Scientist: The target is magnetic particle membrane specific GTPase P16, from Alphaproteobacteria: MTEFKNPFMDMDVQKMMGEFKIPNVDVDAVVAAQKKNIEALTSANQLAVEGMQAIAKRQADIMRQTVEELQKNMQSFMGNGAPEAKAAKGTELTKTAFEKAIANMKELSEMVAKSNGEAFDVINKRVAESLDEIRVLTEKAKK

The starting minibinder is: PNPLGLAPRVALKAAEVGPILADPDDSPRARRRKERAMKRLIRFAKRLERENDEWIEWLERQN

Here is the predicted structure of the unmutated complex.
């Protein structure tokens, strides 16, 4: 019965050696896992910061364009014209402002979702790796 | 800093100003009211731009 699937022949020796060796091996494995955790958090943070910077810069561009449009449209309210034409212009400006706000909200929401997804993927990958590392350490401790 | 709150604030401000701008009254009093409403909207947009610039600066310090 020399198959390595027979634990009774090796159990006492493996248990004794495992008990004396586990603390040293576990410390090195824990340090390596923590380094990987820090690296994953750093990568996810960098992706999140880069995504938020892109979103913030896009918002700045949209705000500048909106301010310029509003300033140009102010002159049409101060000019001469029939009251019904000014009312139609005011209605058009209102409708355009709502449509632009909704479109901007959709665009920014998509950018947020993309950025969060990228950062979340890095974290999810590390979580999956960490679970496998714990499984290996648990199996090693039984030995 | 919270860029996620920007879009609802823009929509609410536009809803506040819209009825004023759509009013067909063209009296001098109504014209002043529309001018003030437009100035409020412009000031609001500039405030949001400043808040967003502060957000960008904060993000740059995190690198």
């Amino acid at each position: 019965m020399t198959e390595f699937k027979n634990p009774f022949m090796d159990m006492d020796v493996q248990k004794m050696m495992g008990e004396f060796k586990i603390p040293n091996v576990d410390v090195d494995a824990v340090v390596a896992a923590q380094k990987k955790n820090i690296e994953a958090l750093t990568s996810a943070n960098q992706l999140a910061v880069e995504g938020m910077q892109a979103i913030a810069k896009r918002q700045a561009d949209i705000m500048r364009q909106t301010v310029e449009e509003l300033q140009k449209n102010m002159q049409s309210f101060m000019g001469n014209g029939a009251p019904e034409a000014k009312a139609a212009k005011g209605t058009e400006l209102t409708k355009t402002a709502f449509e632009k706000a909704i479109a901007n909200m959709k665009e920014l929401s998509e950018m947020v979702a993309k950025s969060n997804g990228e950062a979340f993927d890095v974290i999810n990958k590390r979580v999956a790796e960490s679970l496998d590392e714990i499984r290996v350490l648990t199996e090693k401790a039984k030995k | 800093p919270n860029p996620l709150g920007l879009a609802p604030r823009v929509a609410l401000k536009a809803a506040e100003v819209g009825p004023i701008l759509a009013d067909p009254d063209d009296s001098p009093r109504a014209r002043r009211r529309k001018e003030r409403a437009m100035k409020r909207l412009i000031r609001f947009a500039k405030r949001l731009e400043r808040e967003n610039d502060e957000w960008i600066e904060w993000l740059e310090r995190q690198n």

All structures and outcomes here are computed rather than measured.

Does E49F make this binder stickier to the target?

Colleague: No, it is predicted to be less sticky. E49, in the binder's second helix, rests against target M63. An aromatic ring can suit a methionine neighbour, but this variant has no reliable pose, so contacts cannot explain the loss. The starting design remains our template, the best so far.

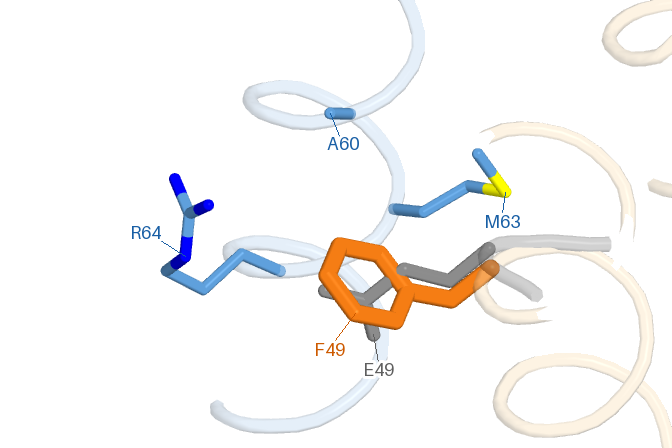
E49F with target A60, M63 and R64, showing the old side chain in gray, the new one in orange and target residues in blue. Dashes in these pictures mark polar contacts in a single prediction; the description keeps to bonds found in a majority of the models.

Scientist: What happens to binding in the E49Y+N63W variant?

Colleague: It likely goes down. Tyrosine replaces the same glutamate beside target M63, and tryptophan replaces the binder's last residue, which only grazes target Q46, V49 and Q53. The placement of both rings is uncertain, and neither swap can be blamed alone.

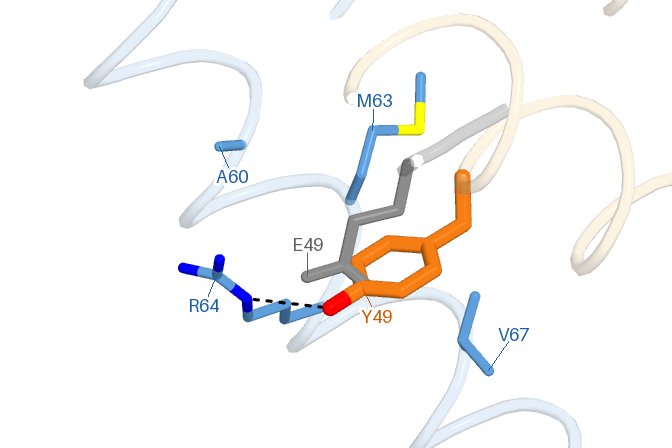
E49Y with target A60, M63, R64 and V67.

Scientist: What's the effect of V10F+E49Y+E60Y on binding?

Colleague: Negative, by prediction. In the template, V10 in the first helix brushes target A101, and E60 in the second brushes target Q53. The variant's pose is again unresolved. All three variants with a ring at binder position 49 fare worse, which suggests that aromatic bulk fits poorly there, beside target M63.

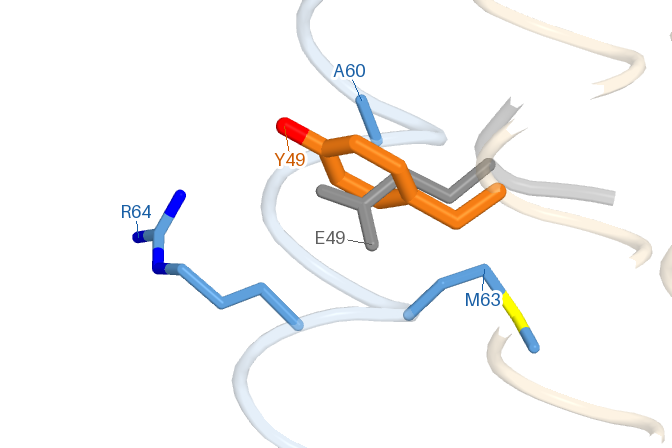
E49Y with target A60, M63 and R64.

Scientist: Does A22T make the binder stickier?

Colleague: No, it is modelled as about equally sticky. Binder A22, in the first helix, lightly touches target A87, G90, T91 and T94. Threonine adds a hydroxyl and a methyl group, but there is no dependable picture of what they meet. The template keeps alanine.

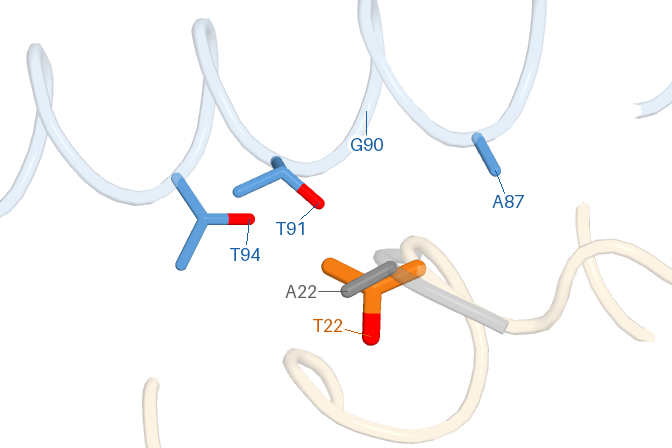
A22T with target A87, G90, T91 and T94.

Scientist: What happens to binding with L21I+R31L?

Colleague: It likely stays put. Binder R31, in the second helix, sits near target K86, and both are positive. Leucine removes that pairing and lies against target F77. In the first helix, binder position 21 trades faint contacts with target F77, G90 and T94 for one with T91, while binder A7 loses target M105. Gains and losses may cancel, and neither swap is kept.

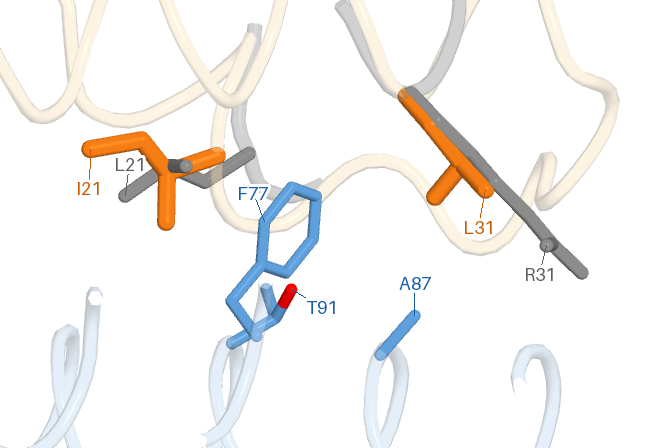
L21I+R31L with target F77, A87 and T91, the old binder laid onto the new pose.

Scientist: What does L48H+N63Q do to binding?

Colleague: Positive, the prediction says, so both swaps enter the template. At the binder's tip, Q63 hydrogen-bonds to target Q53, which the shorter asparagine hardly reaches. In the second helix, H48 gives up most of leucine's contact with target M63.

Elsewhere, binder P3 gains a backbone hydrogen bond to target Q59, binder P8 replaces A7 against target M105, and binder M38 reaches target N73, though binder A14 leaves target F98. Glutamine's reach may help, but this step does not separate the two swaps.

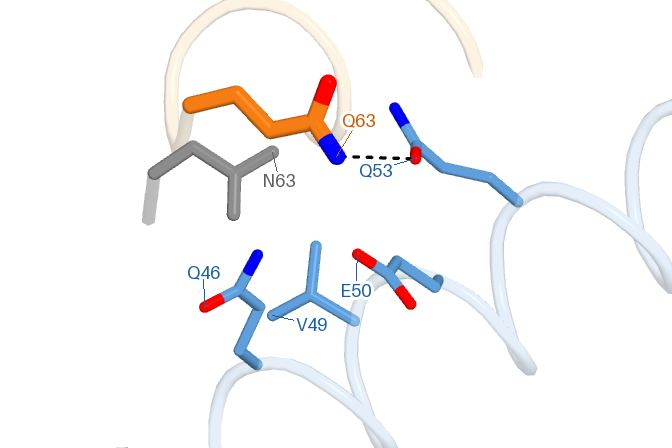
N63Q with target Q46, V49, E50 and Q53.

Scientist: Does G5F make that template stickier?

Colleague: Yes, it is predicted to be far stickier, and F5 is carried forward. G5, in the binder's opening loop, just brushes target Q59. Phenylalanine also reaches target M105 and S109, though only lightly. Binder P8 gains contact with target N104, and binder W55 with target I55. The ring's own contacts seem too slight for so large a gain. Replacing a flexible glycine may steady the loop and seat its neighbours better.

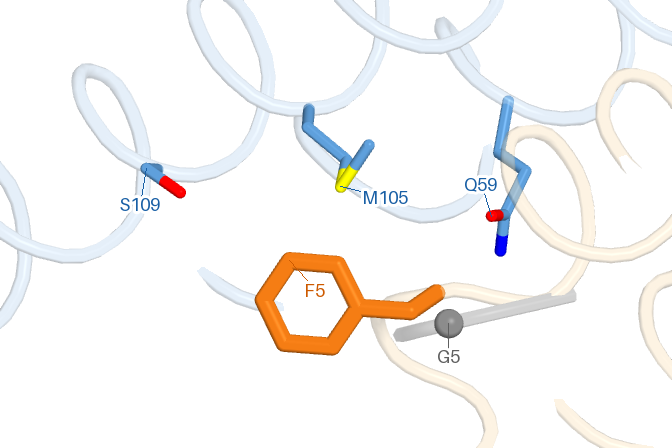
G5F with target Q59, M105 and S109.

Scientist: What happens to binding in the A14F+L21I+W55F variant?

Colleague: It likely drops a long way. In the template's first helix, A14 skims target L93 and A97, and L21 leans on target F77. In the second, W55 covers target M52, I55 and A56. Phenylalanine could crowd the first site and cover less of the last, but with no trustworthy pose that is conjecture. The template stands.

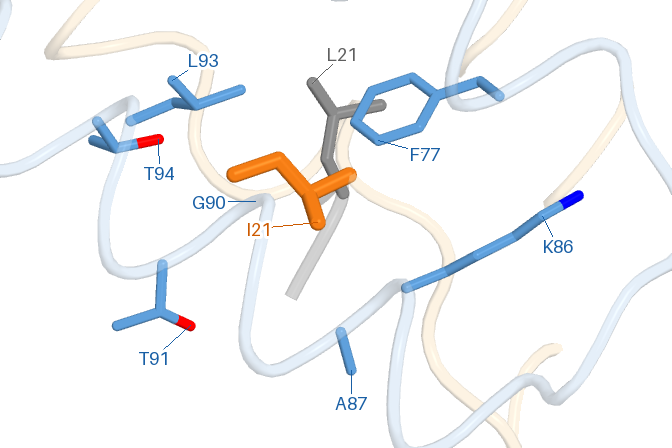
L21I with nearby target residues including F77, G90, L93 and T94.

Scientist: What's the effect of L12V+L41V?

Colleague: Negative, as computed. Both swaps shorten a hydrophobic side chain. In the binder's first helix, L12 sits against target A101, whereas V12 only grazes target M105. In the second, V41 still meets target L70. Binder V10 gains target M63, but binder P8, A15 and A22 lose their packing on target N104, F98 and G90, respectively. That suggests a loosened first helix, and the leucines stay.

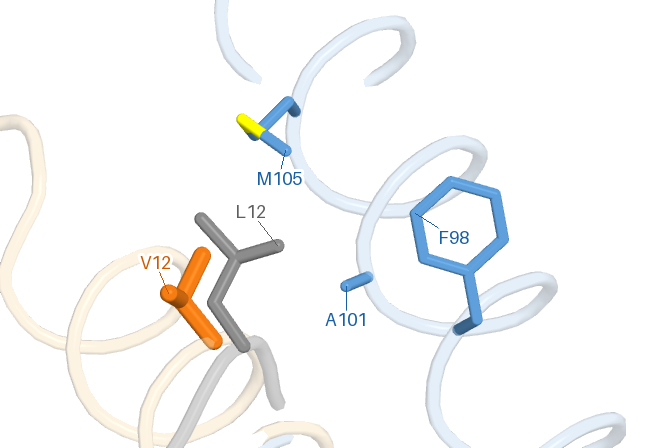
L12V with target F98, A101 and M105.

Scientist: Does G18S+L59I make the binder stickier?

Colleague: No, less sticky in the prediction. In the binder's first helix, S18 presses on target T94, which glycine scarcely touches. In the second, I59 keeps leucine's contacts with target M52 and Q53. Other contacts reshuffle: binder V10 replaces L6 on target M63, binder A22 replaces L21 on target F77, and binder P8 loses target N104. No clear cause emerges, and both swaps are dropped.

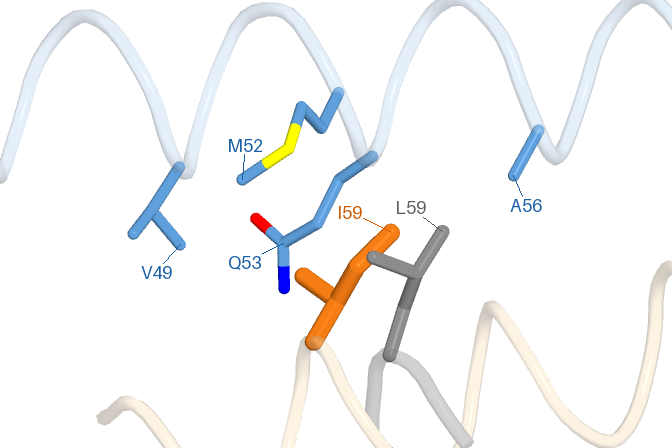
L59I with target V49, M52, Q53 and A56.

Scientist: What happens to binding with A22Q?

Colleague: It likely goes down. In this template, A22 nestles against target G90. Glutamine keeps that contact, adds target T91 and hydrogen-bonds to target T94, while distant binder Q62 loses target V49. The local gains don't explain the outcome. Since threonine is tolerated in the earlier step, confining a longer, flexible side chain may cost more than it returns. Alanine stays.

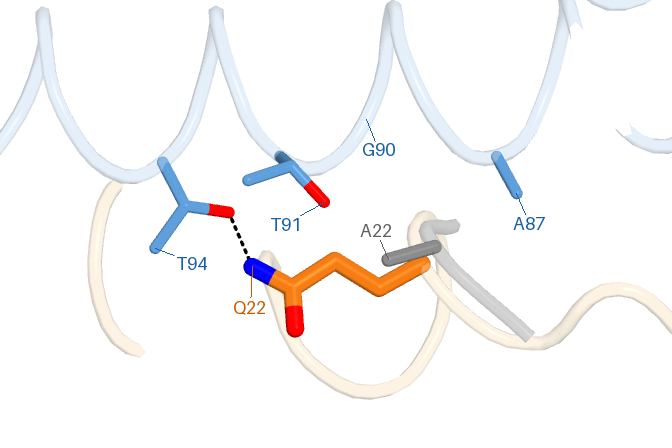
A22Q with target A87, G90, T91 and T94.

Scientist: And the effect of F5N+E49D+Q62Y?

Colleague: Negative, with a large predicted loss. Binder N5 retains only a faint touch on target Q59, giving up M105 and S109. Binder D49 still meets target M63, and Y62, ending the second helix, still meets target V49. Binder P8 loses target N104, and binder A22 loses target G90. Given the G5F result, removing the ring is a plausible cause, though it isn't isolated here. The template is unchanged.

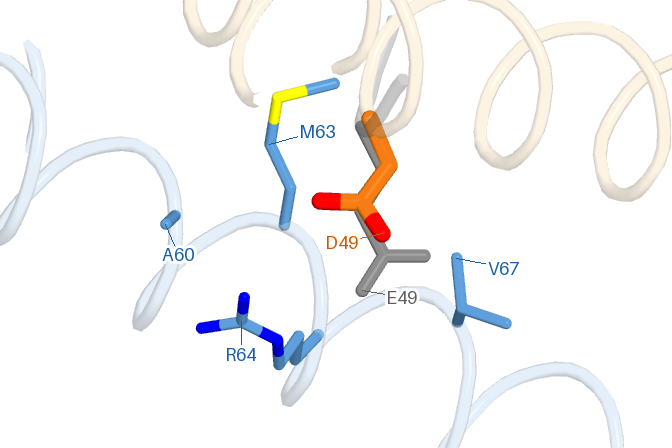
E49D with target A60, M63, R64 and V67.

Scientist: Does L6I+N52M make it stickier?

Colleague: No, it is expected to be far less sticky. N52, in the binder's second helix, hydrogen-bonds to target Q59 and the backbone of target A56. Methionine lies against both, and target A60, but makes neither bond. In the first helix, I6 touches target Q59 but lacks L6's backbone bond to it and its contact with target M63. Binder A7 loses its bond to Q59 too. New packing elsewhere apparently cannot replace this polar network, so neither swap is kept.

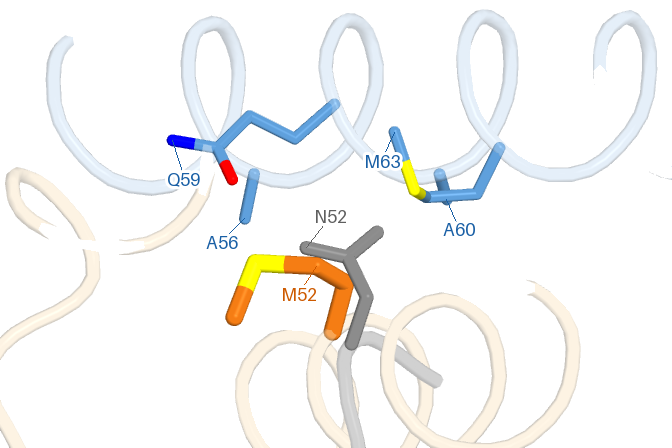
N52M with target A56, Q59, A60 and M63.

Scientist: What happens to binding in the P8V+A11N+P19A variant?

Colleague: It likely goes up, and all three first-helix swaps join the template. Binder V8 keeps target N104 and M105 but lets go of L108. Binder N11 keeps alanine's contact with target A101, adds K100 and hydrogen-bonds to N104. Binder A19 makes a backbone hydrogen bond to target T94, where proline only rests against it.

Binder F5 and A15 also gain backbone bonds, to target Q59 and T94 respectively, while binder L4 loses target V112. Proline lacks a backbone NH, so removing two may let the helix settle better, but no swap earns the credit alone.

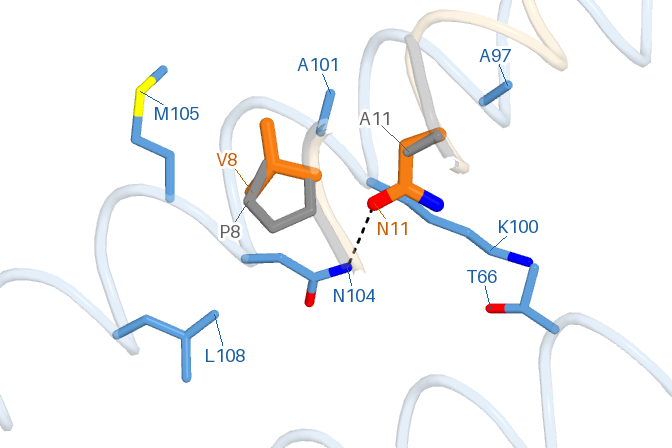
P8V+A11N with target residues including K100, A101, N104, M105 and L108.

Scientist: What's the effect of N11Y+M38P+I42N?

Colleague: Negative, as modelled. Binder Y11 trades the hydrogen bond to target N104 for one to T66. In the second helix, M38 and I42 together cover target L70, Q71, N73 and M74. P38 keeps only M74, and N42 has no lasting contact. Binder P3 and F5 also lose their bonds to target Q59. A helix-breaking proline and a polar asparagine probably suit that largely hydrophobic patch poorly. The template holds.

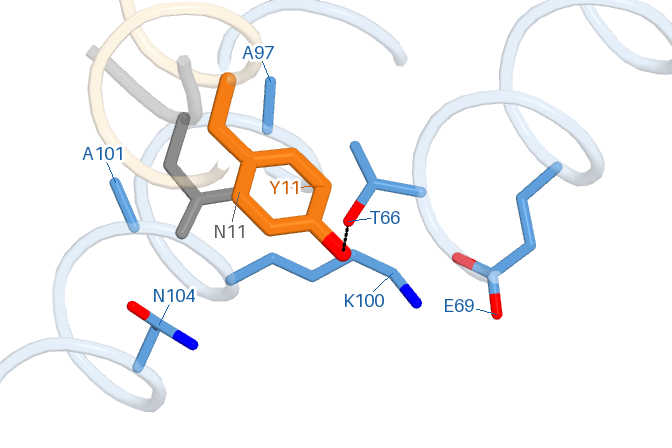
N11Y with target T66, E69, A97, K100, A101 and N104.

Scientist: Does N11S+K46N+L59D make the binder stickier?

Colleague: No, far less sticky by prediction. Binder S11 keeps target A101 but loses K100 and the bond to N104. In the second helix, N46 hardly reaches target V67, where lysine's long chain rests. Binder D59 hydrogen-bonds to target Q53 but gives up leucine's packing on M52. Binder F5 also loses target M105, and binder W55 loses target I55. Lost nonpolar contact may outweigh the new bond, and none of these swaps is kept.

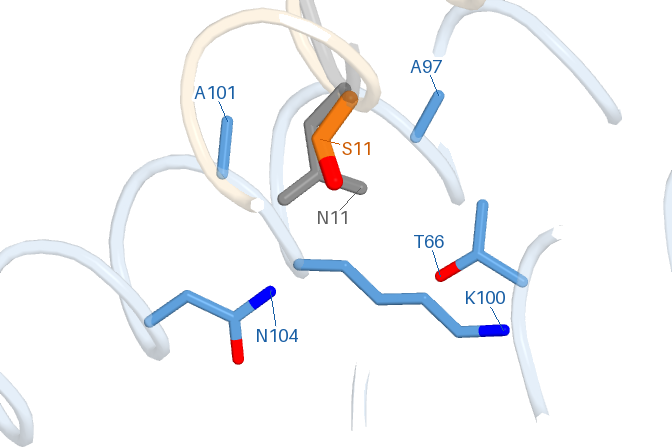
N11S with target T66, A97, K100, A101 and N104.

Scientist: Which design comes out best overall?

Colleague: The one carrying G5F+P8V+A11N+P19A+L48H+N63Q. It is predicted to bind far better than the start, with a confidently modelled interface.

Its sequence is: PNPLFLAVRVNLKAAEVGAILADPDDSPRARRRKERAMKRLIRFAKRHERENDEWIEWLERQQ

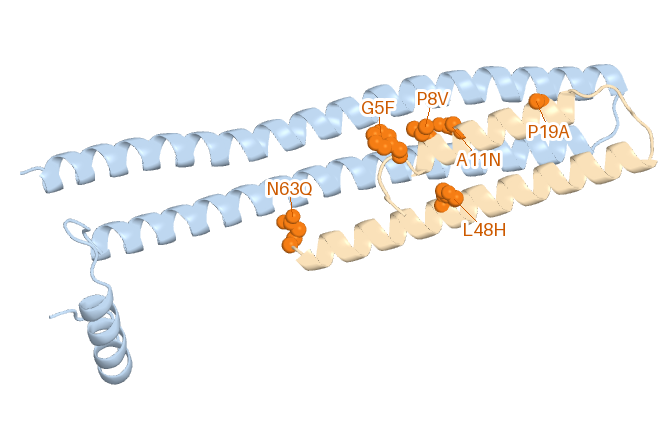
The whole final complex, with the target pale blue, the binder pale orange and side chains that differ from the start as orange spheres.

Scientist: So what does this target want from a binder?

Colleague: The predictions favor hydrophobic packing along both helices, pinned by hydrogen bonds. The clearest single gain is phenylalanine at binder position 5, which ends up against target M105, L108 and S109. Sizeable nonpolar side chains appear to suit binder positions 38, 41 and 42, over target L70 and M74, and positions 55 and 59, around target M52. Binder leucines 12 and 21 meet target A101 and F77.

The favored polar contacts join target Q59 to binder N52 and the backbone of binder residues 3, 5, 6 and 7. Target T94 bonds to the backbone at binder A15 and A19, while the amide side chains of binder N11 and Q63 reach target N104 and Q53.

The predictions argue against aromatic rings at binder position 49 and glutamine at 22. Less certainly, because those swaps come in groups, they disfavor proline in the contacting helices, shorter or polar replacements for the hydrophobic anchors, and trading the hydrogen bonds around target Q59 for packing.